# Fitting an antibody Fv to a cyanobacterial transposase

The binder covers a patch of strands and flanking loops on a transposase from Cyanophyceae, possibly one domain of the full protein. This surface mixes aromatic side chains with polar and basic ones.

Target: MSRQLRRINQYRRKNKNLIAANKIKPQKWCISHTEAQTALNAQGYNVKQIKKIYCLKHQVCISFWDIKGNICSSFFSYRIFLRWQKEVESLISSCQIMKEWQRLNYLLKYEFAYYRYSQEMEEGLQAALENRMKVLTTKEPQAV

Starting Fv: VH: QITLKESGPTLVKPTQTLTLTCTVSGFSLTGYNVHWIRQPPGKALEWLGVINPGDAKLYNAAFMSRLTITKDNSKNQVVLTMNNMDPVDTATYYCARLELEGNPFDYWGQGTLVTVSS VL: DIQMTQSPSSLSASVGDRVTITCKASQDINKRVAWYQQKPGKAPKLLIYDASNRATGVPDRFSGSGYGTDFTFTISSLQPEDIATYFCQQAMMLPFTFGQGTKLEIK

Structure prediction before any mutation:
């Protein structure tokens, strides 16, 4: 996939990610130390202990001690959390008409192009989108 | 076209405050982190700090007592302020963007050399 | 902080040679390493990210590999325009840290 072609076109686009579109509000999640440690360890960070979590609008700031005792801090994507996948799956299943599905599909194409999703998460969400589209296609003639 | 350009003074006296401006084009500061990185002559690059879309900041601990990063989204500007400059702070200063979280710096400014001397 | 130790510090090779540069991280950084080319008086240019992915527009002669702590950058057939300094960078955690560089010259 050519990310560079999408990057060349970015300066003329509005940012239309799921947070900016108010579809997910992860600032309100109250991420636990256990959730943060699980997510960071799955990303290969070798966390000994979480120190502090700040849930910001677009990113989470996490400080922690690594297994060597160093204090580390960084901004992390909310997309590293299992809860992100579950929230997107809930958005997909909540589409009741094709127009809602089309809007969400557009947002998710932007998300997959410009944010890092694991292969497993992206494939699972694409499959959920496809399955929901099939459900809505069989329902639309009855929308009175 | 995505661009970043550093501007500001090229000569600063010891103890003075350095202010550099990174002007960006082709992307919105409300959607991307912008970082400041410097390179002393003949030495490795040193990461200084980052500002995120929501104005949260993280700084390298070696510089955090004298470093401030701010931005103005409407002017497409990110500003580095570094107090109490010393000749060892002589370096080329870059602003840079990450394309996606976890990706390395794919867009860099041209850099501006700042010399700190009497 | 994660230290990135790069080897060699300088290298002289002929056009057409295979060139190999290594980086070692002081701790496990998974695949989160990048490689940059920097020509005199210019900003670094990203060549490789996530250890092995070429950035867009980067010629096929540039490649990378590695996982964990040991990483390799290779130019399969050196060209005259490849005169530059090459750096690795860990992209695992802040502060991001860089190798000291390998100055590549053509004989």

Every structure and binding outcome here is computed, and none is measured. Numbering runs sequentially along each chain rather than following an antibody scheme. Each candidate is built on and compared with the working design, the best so far.

## The CDR3 loops and their neighbours

Heavy-chain E101W/light-chain R32S is predicted to be affinity-lowering. Heavy-chain Glu101 starts out hydrogen-bonded to target Ser77, and light-chain Arg32 to target Gln43. Tryptophan lacks the carboxylate and serine lacks arginine's reach, so both bonds may be lost, though the candidate cannot be placed reliably on the target.

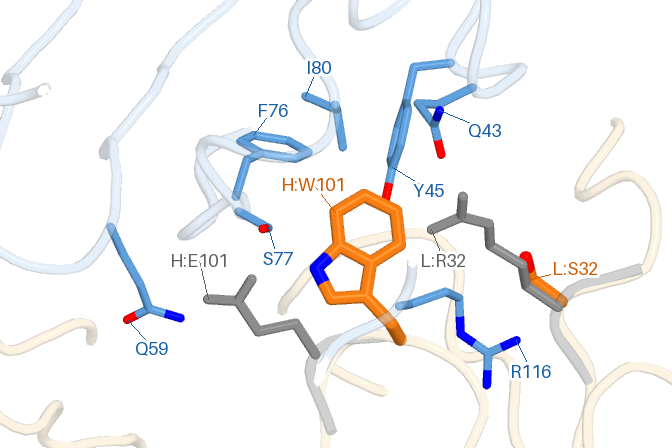
Heavy-chain E101W/light-chain R32S overlaid on the earlier pose near target Ser77 and Gln43, with old side chains gray, new ones orange and target residues blue. Throughout, dashed lines are the polar contacts of just the one model drawn; the text counts only contacts that most of the models share.

In silico, heavy-chain N33Q/N52T/L100S with light-chain M93L should lower affinity. In the working design, heavy-chain Asn52 rests on target Phe75, which Asn33 grazes. Heavy-chain Leu100 lies against target Tyr115, and light-chain Met93 against target Tyr45 and Cys72. Serine may give up leucine's hydrophobic contact, but the new pose is too uncertain to tell.

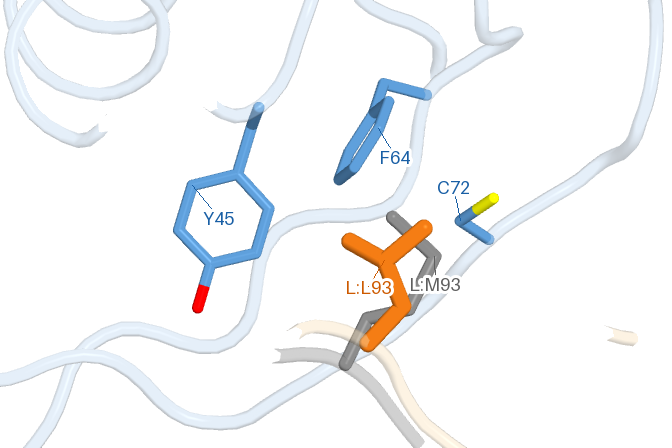
Light-chain M93L overlaid on the earlier pose beside target Tyr45, Phe64 and Cys72.

Once heavy-chain N33L/G54Q/L100V and light-chain M93V are introduced, the predicted interaction weakens. Heavy-chain Gly54 has no steady contact to lose, whereas the short valines may fall short of target Tyr115 and Tyr45. Without a dependable pose, that remains a guess.

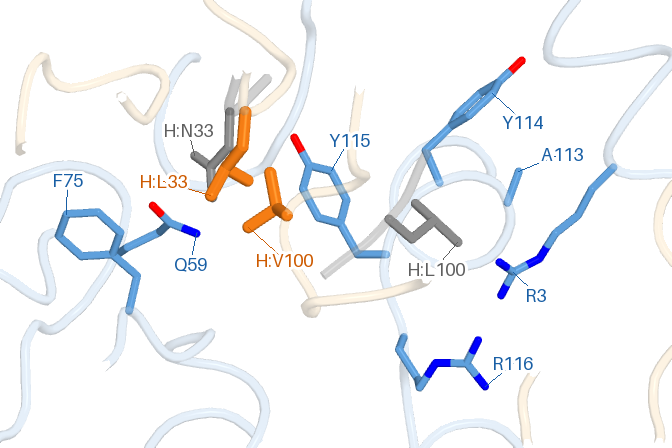
Heavy-chain N33L/L100V overlaid on the earlier pose near target Gln59, Phe75 and Tyr115.

Heavy-chain L58F/Y107F is predicted to be strongly affinity-lowering. Heavy-chain Leu58, in CDR-H2, lies across target Cys61, Ser73, Ser74 and Phe75, while heavy-chain Tyr107 makes no steady contact. A rigid ring may not fit where leucine does, although no trustworthy pose emerges to check this.

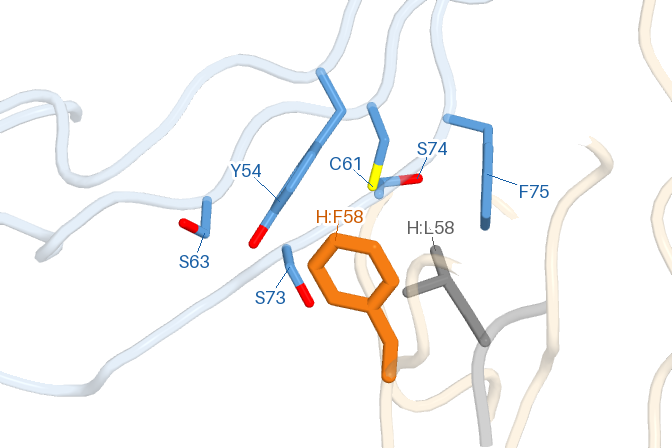
Heavy-chain L58F beside target Cys61, Ser73, Ser74 and Phe75.

In silico, heavy-chain Y107Q/light-chain R32M should reduce affinity. Methionine keeps much of arginine's length but cannot replace its hydrogen bond to target Gln43. That is a plausible cost, though the new contacts are again unresolved.

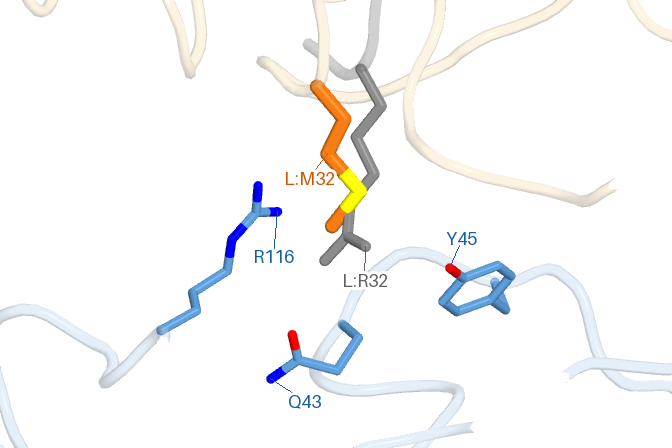
Light-chain R32M near target Gln43, Tyr45 and Arg116.

## The CDR-H2 tip and the patch around target Tyr45

With heavy-chain G54D/light-chain M93L, the predicted interaction strengthens greatly, and this becomes the working design. Where glycine offered nothing steady, heavy-chain Asp54 nestles against target Leu56, Lys57 and His58 and hydrogen-bonds to the backbone of the latter two. A short carboxylate is well suited to exposed backbone amides.

Light-chain Leu93 keeps methionine's contacts with target Tyr45 and Cys72, while light-chain Arg32 gains contact with target Tyr45 and the Gln43 backbone. The aspartate looks like the main contributor, but the swaps are not separated.

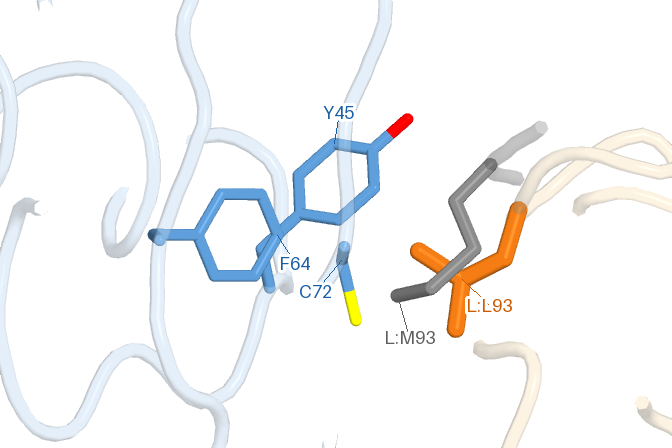
Light-chain M93L beside target Tyr45, Phe64 and Cys72.

Heavy-chain N33R/light-chain M92R is predicted to be sharply affinity-lowering. Heavy-chain Arg33 hydrogen-bonds to target Gln59. Light-chain Arg92 keeps methionine's hold on target Tyr45 and adds bonds to the target backbone at Gln43 and Gly44. However, the pose shifts, and CDR-H2 loses contacts along target Lys57, His58 and Gln59. New hydrogen bonds may not repay a disturbed fit.

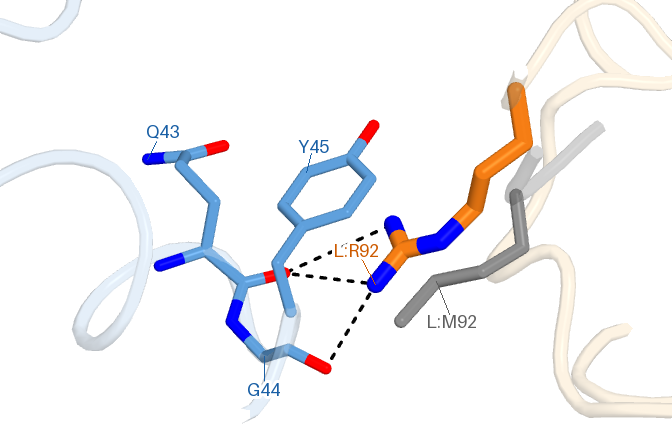
Light-chain M92R beside target Gln43, Gly44 and Tyr45.

In silico, heavy-chain L100P/light-chain M92R should lower affinity substantially. The proline keeps leucine's contact with target Tyr115 but not Gln59. Light-chain Arg92 bonds to the target Gly44 backbone, while light-chain Arg32 loses the target Gln43 backbone and heavy-chain Asp54 stops leaning on target His58. Proline may also constrain CDR-H3 unfavorably.

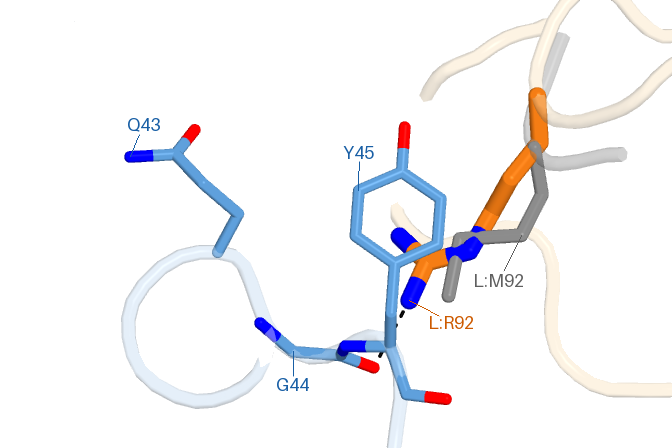
Light-chain M92R with target Gln43, Gly44 and Tyr45.

Once heavy-chain L100T/G102Y and light-chain R32W/M92R go in, modelled binding weakens. In a shifted pose, heavy-chain Tyr102 reaches target Gln4 and Arg116, and light-chain Arg92 again bonds to target Gly44. Yet heavy-chain Thr100 and light-chain Trp32 keep none of their predecessors' contacts, which probably outweighs those gains.

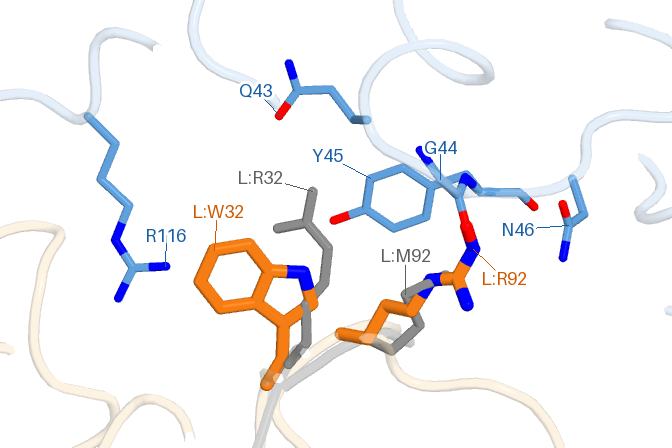
Light-chain R32W/M92R near target Gln43, Gly44, Tyr45 and Arg116.

## The strand face and its edges

Heavy-chain L58V/E99K is predicted to be markedly affinity-lowering. Heavy-chain Val58 keeps target Phe75 but no longer reaches Ser73 or Ser74. Heavy-chain Lys99 settles against target Tyr114, which glutamate only brushed. Together with L58F, this suggests leucine's size suits the strand, although the charge reversal could also contribute.

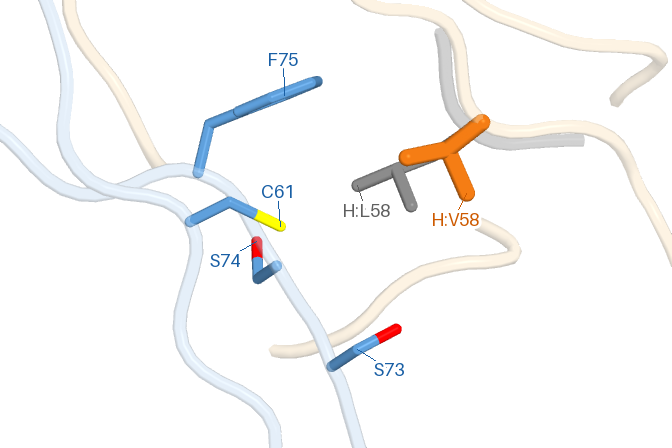
Heavy-chain L58V beside target Cys61, Ser73, Ser74 and Phe75.

In silico, heavy-chain V50L/P53A/E99D with light-chain L93R should cut affinity sharply. Light-chain Arg93 gains a salt bridge to target Asp66 and a bond to the Tyr45 backbone, but leaves Cys72. Heavy-chain Ala53 loses proline's contact with target His58, while the other two swaps keep their partners. The pose moves and light-chain Arg32 slips off target Tyr45, so lost packing may outweigh the new charge pair.

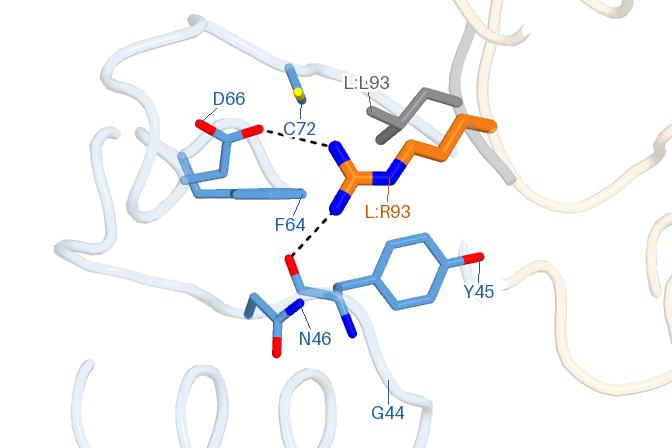
Light-chain L93R among target Tyr45, Phe64, Asp66 and Cys72.

With heavy-chain N33Q/A56F/L100D and light-chain N30S, the predicted interaction weakens. Heavy-chain Phe56 covers target Tyr54, Leu56, Cys61 and Phe75, where alanine met only Phe75, and heavy-chain Gln33 bonds to target Gln59. But heavy-chain Asp100 and light-chain Ser30 find no steady partner, and the shifted pose costs light-chain Arg32 a bond to target Gln43. These losses could mask useful hydrophobic coverage.

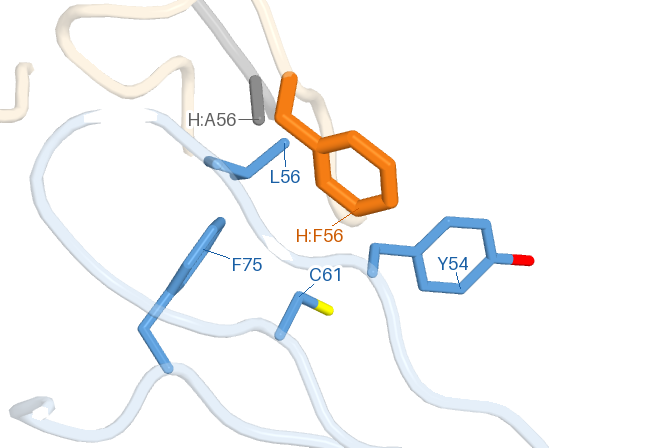
Heavy-chain A56F beside target Tyr54, Leu56, Cys61 and Phe75.

Heavy-chain S28W/D54A is predicted to be strongly affinity-lowering. The tryptophan gains a contact with target Tyr11, but the alanine retains only target Leu56 and gives up the backbone bonds at Lys57 and His58. This supports the inference that heavy-chain Asp54 anchors the CDR-H2 tip.

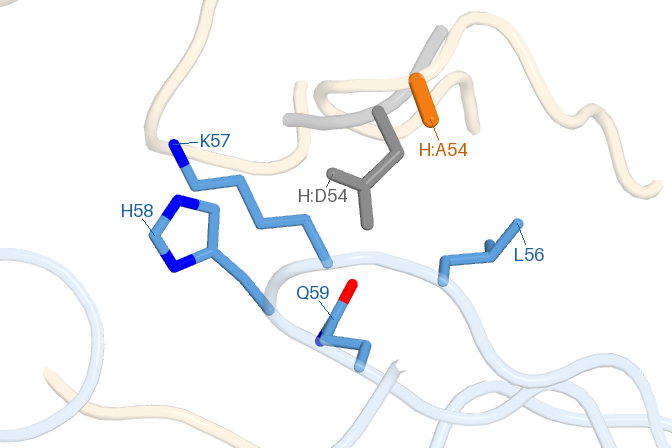
Heavy-chain D54A beside target Leu56, Lys57 and His58.

In silico, heavy-chain A56L/L98E/N103K with light-chain M92R should raise affinity, and all four swaps enter the working design. Heavy-chain Leu56 extends alanine's contact with target Phe75 to target Tyr54, Leu56 and Cys61, a largely nonpolar patch. Light-chain Arg92 stays against target Tyr45 and hydrogen-bonds to it and to the Gln43 backbone. Heavy-chain positions 98 and 103 have no steady target contact before or after.

The pose shifts, costing some CDR-H2 contacts but bringing light-chain Leu93 onto target Phe64 and pairing the backbones of light-chain Leu94 and target Ser73. Better hydrophobic coverage is a reasonable explanation, but no swap is isolated, and M92R also appears in three losing candidates.

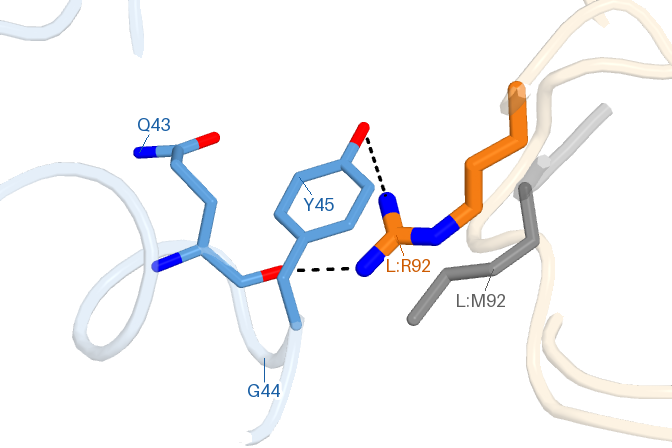
Light-chain M92R next to target Gln43, Gly44 and Tyr45.

## CDR-L2 and target Arg116

Once light-chain Y49A/D50Y is introduced, the predicted interaction weakens greatly. Light-chain Asp50 forms a salt bridge with target Arg116, whereas tyrosine merely rests against it. Light-chain position 49, in the framework, makes no steady target contact either way. The lost charge pair is the likeliest cause, though removing Tyr49 could also unsettle the binder's loops.

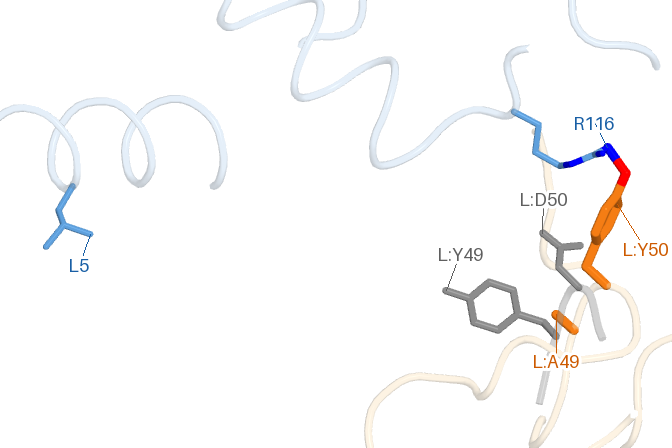
Light-chain Y49A/D50Y near target Leu5 and Arg116.

## The whole interface

The best design carries heavy-chain G54D/A56L/L98E/N103K and light-chain M92R/M93L. It is predicted to bind far better than the start, with a confidently modelled interface.

Final Fv: VH: QITLKESGPTLVKPTQTLTLTCTVSGFSLTGYNVHWIRQPPGKALEWLGVINPDDLKLYNAAFMSRLTITKDNSKNQVVLTMNNMDPVDTATYYCAREELEGKPFDYWGQGTLVTVSS VL: DIQMTQSPSSLSASVGDRVTITCKASQDINKRVAWYQQKPGKAPKLLIYDASNRATGVPDRFSGSGYGTDFTFTISSLQPEDIATYFCQQARLLPFTFGQGTKLEIK

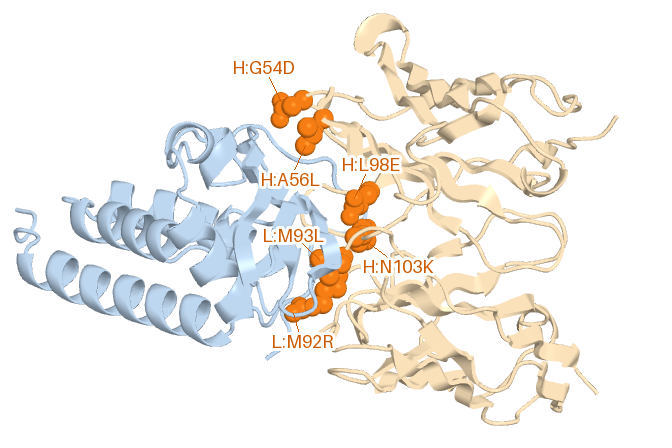
The final complex, with the target pale blue, the binder pale orange and side chains that differ from the start as orange spheres.

The predictions favor medium-sized hydrophobic side chains over the strands: heavy-chain Val50, Leu56 and Leu58 around target Phe75, and light-chain Leu93 against target Tyr45, Phe64 and Cys72. At the surrounding loops they favor acidic partners: heavy-chain Asp54 at the target Lys57 backbone, heavy-chain Glu101 by target Gln59 and Ser77, and light-chain Asp50 opposite target Arg116. Light-chain position 92 keeps a long side chain against target Tyr45, with arginine favored in only one combination.

Because swaps come in groups, these preferences are inferences. The predictions argue against removing those acids, resizing heavy-chain Leu58, or replacing heavy-chain Leu100 or light-chain Arg32. More broadly, they seldom reward a new contact that comes at the expense of established ones.